# An antibody interface on the UPF0235 protein DRR06_00145

A glutamate sits on one of the target's strands, its negative charge facing the antibody, with a helix asparagine on one side and a run of residues leading to a loop leucine on the other. The target is the Gammaproteobacteria UPF0235 protein DRR06_00145, or possibly one domain of it. The binder is an antibody Fv with a heavy chain (HC) and a light chain (LC), each numbered sequentially. Every structure and binding effect here comes from computation, with none measured.

Target sequence: MRHYSWRQDTLLIYCHIQPNAAHSAIVGLYNERLKIRISAVATEGAANSCLVKYLAAQFGVPKNRVELIKGLTSRQKTIAITMPIKLPEQASIARA

Starting design: VH: EVQLVESGGGLIQPGGSLRLSCAASGFTFSDYDMSWVRQAPGKGLEWVSVIFVGGLTNYADSVKGRFTISRDNSKNTLYLQMSSLRAEDTAVYYCARKVYTYFDYWGQGTMVTVSS VL: DIQMTQSPFTLSASVGDRVTITCRASQSIYADANWYQQKPGKAPKLLIYATDALYSGVPSRFSGSESGTDFTLTISSLQPEDFATYYCQQWFIFRATFGQGTKVEIK

Folding the sequences together gives this model.
Amino acid sequence: MRHYSWRQDTLLIYCHIQPNAAHSAIVGLYNERLKIRISAVATEGAANSCLVKYLAAQFGVPKNRVELIKGLTSRQKTIAITMPIKLPEQASIARA
Amino acid sequence: EVQLVESGGGLIQPGGSLRLSCAASGFTFSDYDMSWVRQAPGKGLEWVSVIFVGGLTNYADSVKGRFTISRDNSKNTLYLQMSSLRAEDTAVYYCARKVYTYFDYWGQGTMVTVSS
Amino acid sequence: DIQMTQSPFTLSASVGDRVTITCRASQSIYADANWYQQKPGKAPKLLIYATDALYSGVPSRFSGSESGTDFTLTISSLQPEDFATYYCQQWFIFRATFGQGTKVEIK
């Protein structure tokens, strides 16, 4: 299974989140998920907020186009990004 | 604490218009997405509309083109402008606060009856 | 898009019973499920979010789980105040979908 899929203009990414990092970064693939380091403490609210903000910037969309739809309390998350303007090279995502 | 109070419901004829309001208190209104959810008498919950922080909106197919969600952050108020009302729009309309994928606080609802 | 099918529509049970309500999503890869309780004439109340996370103030006899496309709400020992209608819900791509509801009645 790939770490992403497209549904019309919406990109789904299947992530593994590593909090408590020095800086946020898309690392690459880990166990068929996109590994993302997040520069926030490992609390649900802080890590989730930081993740949404980071991905919005990386994919060139407003924060409200980044939705955390599965794994809200888990490090394995599904994130929907609607109409992304950019696809970061490290994410290894091809356009549909 | 968090309170959501809907108003503006009532009896209206088919084809009519009505504006619902939801007064919010106990939280920073401008930081939250807001939604309308309705329930016809004796029936289940039906999502109607959402407005995100930043102003993006979406609607259920059954109301698209007829209903308009809006908010006034300076008044801590959510609105639903309903037009071209039909009998099937008869329902209690709830205002709900959205956090991630769920609705954590709901108002008491306001009844809209569309009948000849 | 996503449809949520609850079963059963109506459930008769006695105080003390273990109650299980199932909600099936049409597609399993899109979202967690949330659960709400509603008593007659009242607004819904959130019980479970993120499939299995207990909302603040909700008694521990309530729990949630998933397997594939099935989401389950369990009440381990039914109490008199638990007779109500229960709804599951998902959020995906700017819209919410509710199940049709399960009414839990006194046997």

At the start, LC Trp91 and the backbone of LC Phe94 hydrogen-bond to that glutamate, target Glu67. CDR-H2 meets target Asn64, CDR-L1 runs along target Ile69 to Gly71, and both chains touch target Leu72. Each mutant carries one substitution and is compared with the reference, the best design so far.

## The two flanks of the site

LC Ala50Leu is predicted to weaken binding sharply. The alanine, in CDR-L2, rests against target Leu72, whereas the mutant cannot be placed reliably on the target. Leucine is a natural hydrophobic partner for another leucine, but this space may have room for little more than a methyl group.

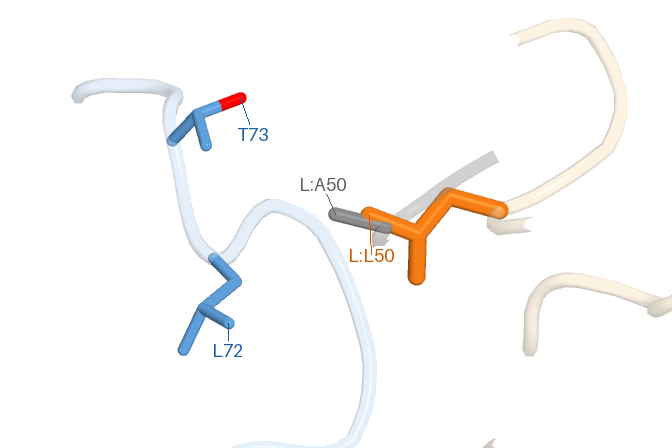
LC Ala50Leu beside target Leu72 and Thr73, with the old side chain in gray, the new one in orange and target residues in blue. The close-ups each come from a single predicted structure, whose polar contacts are dashed; only those that persist from model to model count as bonds in the text.

With HC Phe52Tyr, predicted affinity is higher. The phenylalanine, in CDR-H2, lies against target Asn64. Tyrosine keeps that contact and also touches target Glu67, hydrogen-bonding to it. HC Lys98 gains a salt bridge to the same glutamate, while LC Tyr30 loses touch with target Leu12. Better pairing of the carboxylate probably explains the gain, and this mutant becomes the reference.

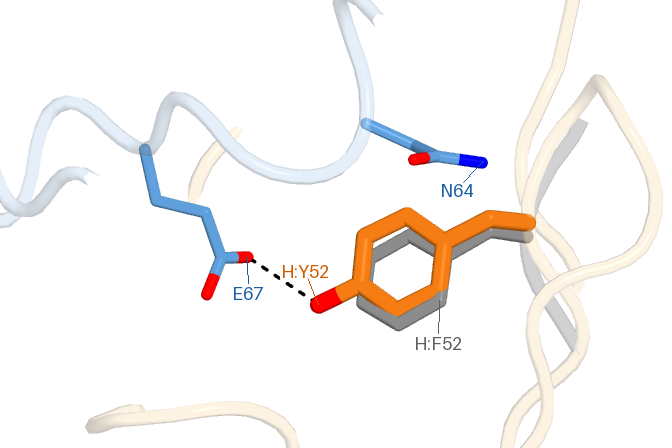
HC Phe52Tyr with target Asn64 and Glu67.

## CDR-L1 and CDR-H2

LC Ala31Trp comes out far behind in the prediction. The CDR-L1 alanine only grazes target Ile69 and Lys70, and tryptophan leaves the complex without a dependable model. A residue with little contact is not necessarily next to free space, and the large indole may crowd the target strand.

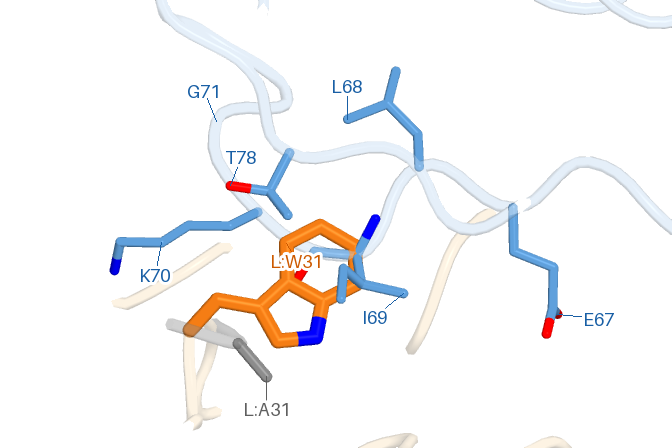
LC Ala31Trp superimposed on the reference's pose, with target Glu67 to Gly71 and Thr78.

LC Asp32Asn is computed to be strongly unfavorable. In the reference, this aspartate pairs backbone to backbone with target Ile69, hydrogen-bonds to the backbone of target Gly71, and lies against target Lys70, forming a salt bridge. No trustworthy arrangement emerges for the mutant. Asparagine has nearly the same shape, so the likely cause is the lost charge or the replacement of an accepting oxygen with a donating amide group.

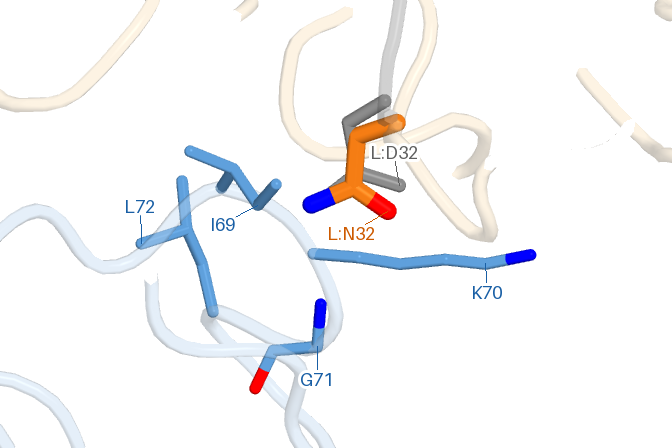
LC Asp32Asn with target Ile69, Lys70, Gly71 and Leu72.

HC Gly54Tyr underperforms badly in silico. The CDR-H2 glycine just brushes target Asn64, while tyrosine leans on target Lys63 and hydrogen-bonds to it. The LC Ser28 backbone also gains a hydrogen bond to target Arg7, and LC Phe94 reaches target Asn64. However, the backbone hydrogen bond from HC Val53 to target Asn64 disappears. Glycine may permit a loop shape that is worth more than the added contacts.

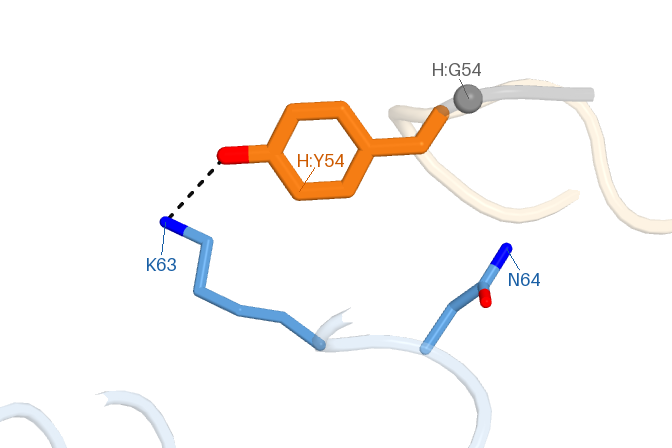
HC Gly54Tyr with target Lys63 and Asn64.

For LC Ala31Ser, predicted affinity is much lower. Alanine's light contact with target Ile69 and Lys70 gives way to a complex whose arrangement is uncertain. Serine adds only a hydroxyl, so bulk is an incomplete account of this position. A small nonpolar side chain may be needed, though the contacts do not show why.

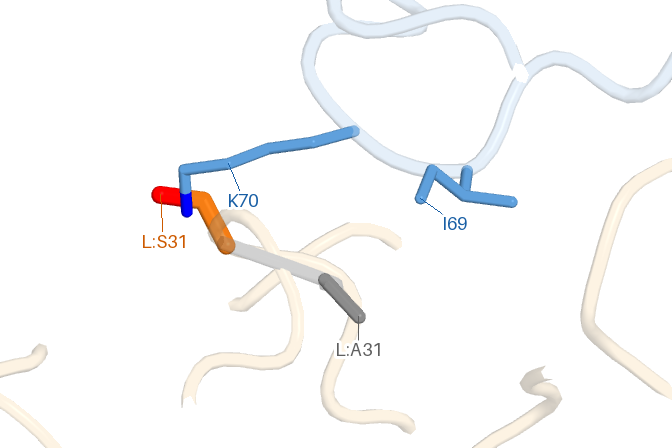
LC Ala31Ser superimposed on the reference's pose, with target Ile69 and Lys70.

HC Gly54Val is predicted to weaken binding greatly. Where glycine sits lightly beside target Asn64, valine yields no reliable binding geometry. Glycine can adopt backbone angles that other residues, especially β-branched ones, find costly, which would fit both this result and the tyrosine one.

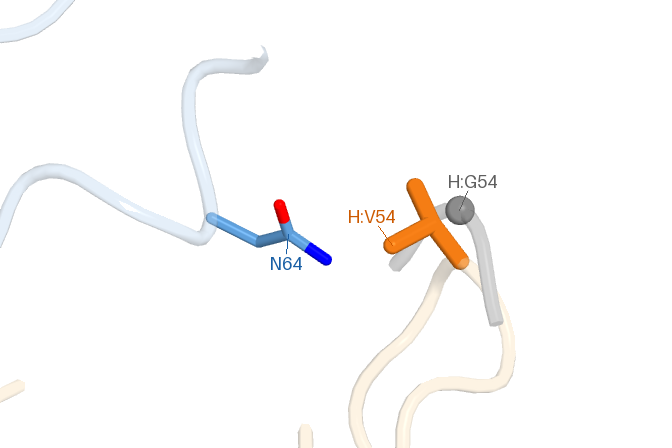
HC Gly54Val beside target Asn64.

## Around target Lys70 and Leu72

LC Tyr30Glu comes out behind in the prediction. In the reference, this CDR-L1 tyrosine lies against target Lys70. Glutamate keeps that contact and adds target Tyr14 and Thr78, but forms no salt bridge with the lysine. It may therefore pay for partly burying a charge while giving up a broad aromatic surface.

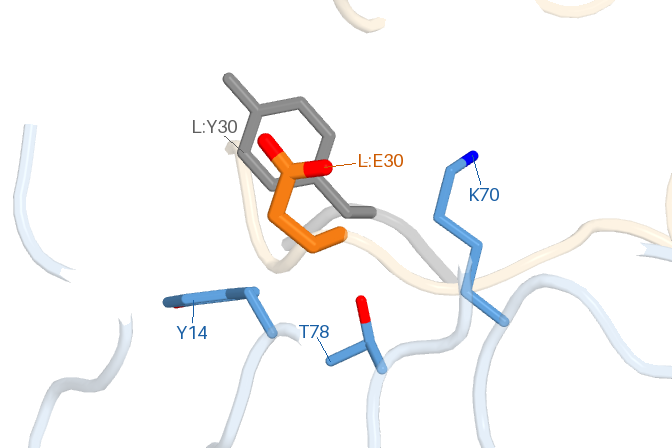
LC Tyr30Glu with target Tyr14, Lys70 and Thr78.

LC Tyr49Pro is computed to be unfavorable. This framework tyrosine helps cover target Leu72, whereas proline makes no lasting contact with the target. Lost hydrophobic cover is the simplest explanation, although proline could also distort the backbone leading into CDR-L2.

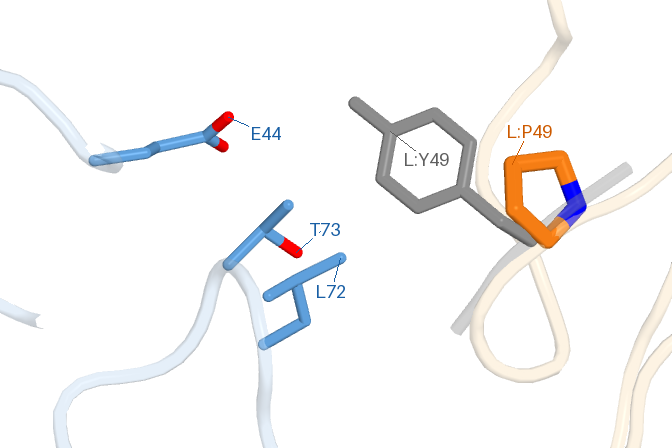
LC Tyr49Pro with target Glu44, Leu72 and Thr73.

LC Ile29Arg outperforms the reference in silico. The CDR-L1 isoleucine only skims target Arg7 and Ile69, and arginine has similarly faint contact with target Lys70. Elsewhere, LC Tyr30 regains target Leu12, while HC Thr101 loses target Ile69. These contacts do not explain the gain, which may come indirectly from how the loop settles. The arginine is carried forward in the new reference.

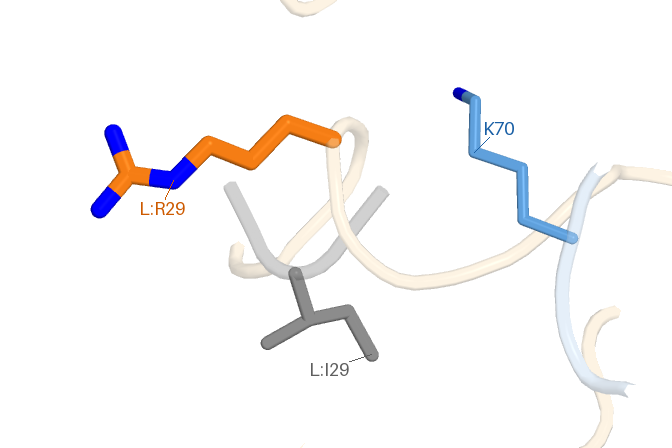
LC Ile29Arg near target Lys70, with the earlier binder superimposed on the mutant's pose.

## CDR-L3 and the Asn64–Glu67 patch

LC Ile93Val leaves predicted affinity essentially unchanged. Both side chains rest against target Thr10 from CDR-L3, and both are nonpolar and β-branched, so isoleucine's extra carbon seems to matter little. The reference keeps isoleucine.

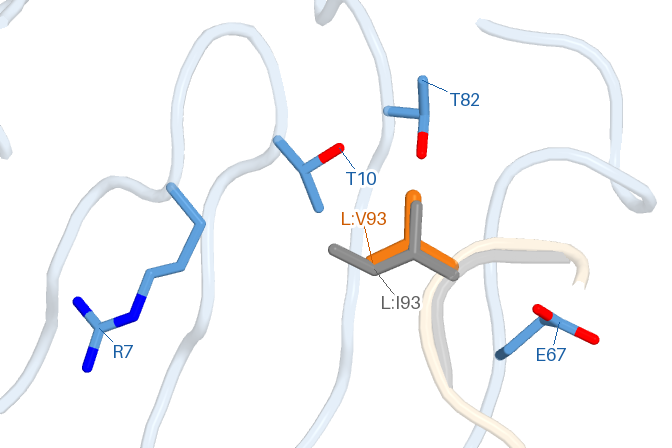
LC Ile93Val with target Arg7, Thr10, Glu67 and Thr82.

LC Ile93Asp is computed to be highly unfavorable. Isoleucine's contact with target Thr10 is exchanged for a complex that cannot be modelled with confidence. Given that valine is tolerated, the trouble is probably the charge: a carboxylate is costly to strip of water and could be repelled by nearby target Glu67.

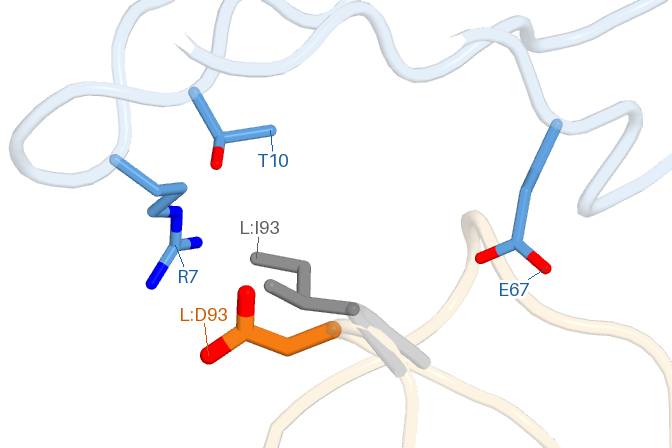
LC Ile93Asp superimposed on the reference's pose, with target Arg7, Thr10 and Glu67.

HC Gly54Leu falls far behind in the prediction. Like glycine, leucine makes only glancing contact with target Asn64. LC Ala50 gains contact with target Leu72, LC Trp91 with target Glu67, and the LC Phe94 backbone hydrogen-bonds to that glutamate. Yet HC Val53 loses its backbone hydrogen bond to target Asn64, just as it does with tyrosine. Tyrosine, valine and leucine together suggest that this loop depends on glycine's backbone freedom.

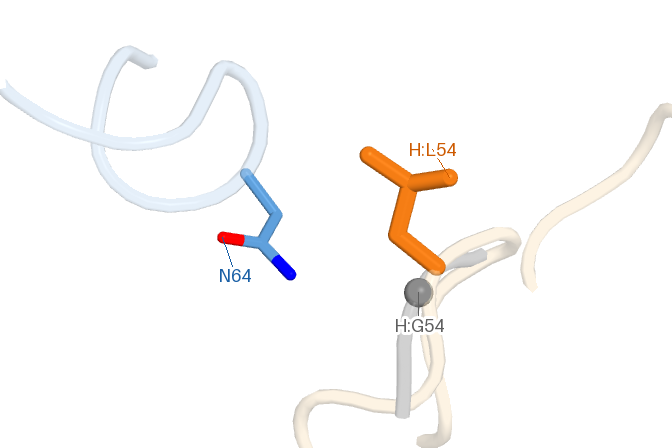
HC Gly54Leu beside target Asn64.

With LC Trp91Asn, predicted affinity is lower. In this CDR-L3 position, both residues hydrogen-bond to target Glu67. The mutant adds contacts from LC Ala50 to target Leu72, LC Ile93 to target Arg7 and LC Phe94 to target Val66, but HC Tyr52 no longer rests against the glutamate. Since the hydrogen bond survives, the indole probably also contributes by filling space and supporting its neighbors.

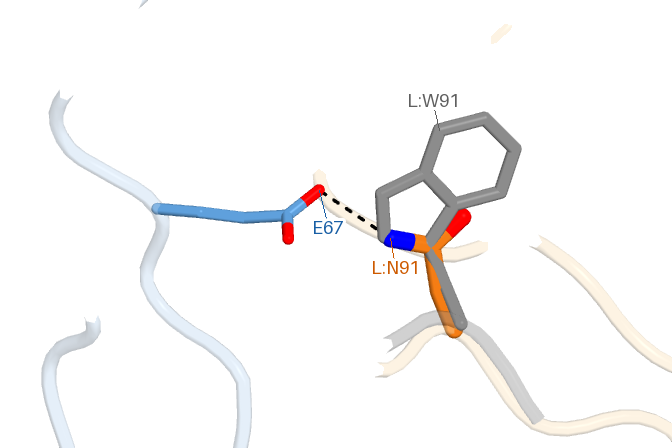
LC Trp91Asn with target Glu67.

HC Tyr52Lys is predicted to strengthen binding. Lysine retains tyrosine's contact with target Asn64 and replaces the hydrogen bond to target Glu67 with a salt bridge. HC Thr101 recovers target Ile69, and LC Trp91 settles against the glutamate. The progression from phenylalanine through tyrosine to lysine suggests that complementing the carboxylate matters more here than having a ring. The lysine is kept.

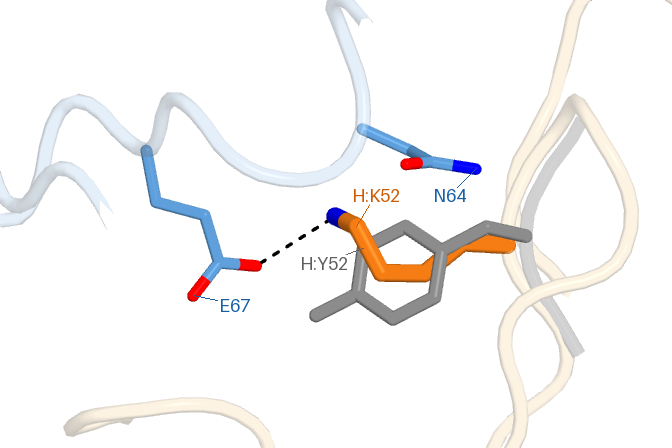
HC Tyr52Lys with target Asn64 and Glu67.

## The interface as a whole

The best design differs from the start by HC Phe52Lys, reached through tyrosine, and LC Ile29Arg. It comes out far ahead of the start in the prediction, and its interface is modelled with confidence.

Final design: VH: EVQLVESGGGLIQPGGSLRLSCAASGFTFSDYDMSWVRQAPGKGLEWVSVIKVGGLTNYADSVKGRFTISRDNSKNTLYLQMSSLRAEDTAVYYCARKVYTYFDYWGQGTMVTVSS VL: DIQMTQSPFTLSASVGDRVTITCRASQSRYADANWYQQKPGKAPKLLIYATDALYSGVPSRFSGSESGTDFTLTISSLQPEDFATYYCQQWFIFRATFGQGTKVEIK

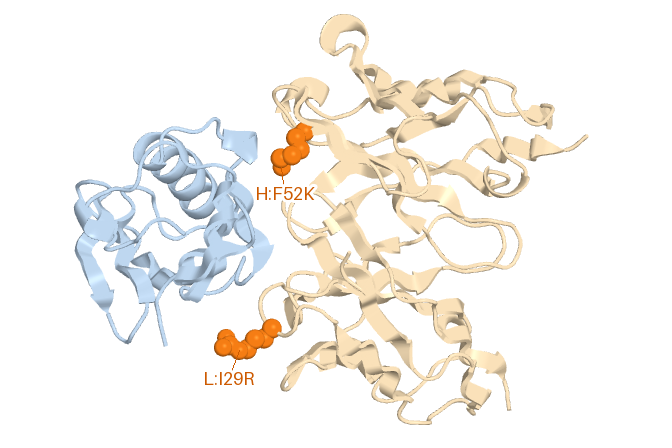
The whole final complex, with the target in pale blue, the binder in pale orange and the side chains that differ from the start as orange spheres.

The predictions favor surrounding target Glu67 with positive charge and hydrogen-bond donors. HC Lys52 and Lys98 supply salt bridges, while LC Trp91 and the LC Phe94 backbone supply hydrogen bonds. Beside target Asn64, they favor HC Gly54, which appears to preserve the HC Val53 backbone bond.

Along target Ile69 to Gly71, the preferred CDR-L1 has an aromatic residue at LC position 30, alanine at 31 and aspartate at 32. Arginine at LC position 29 is favored for reasons that remain unclear. Target Leu72 suits aromatic cover from LC Tyr49, HC Tyr100 and HC Tyr102, with a small LC Ala50 alongside. Target Thr10 accepts either isoleucine or valine at LC position 93.

The predictions argue against enlarging HC Gly54, LC Ala31 or LC Ala50, neutralizing LC Asp32, placing acids at LC positions 30 or 93, and giving up the rings of LC Tyr49 or LC Trp91.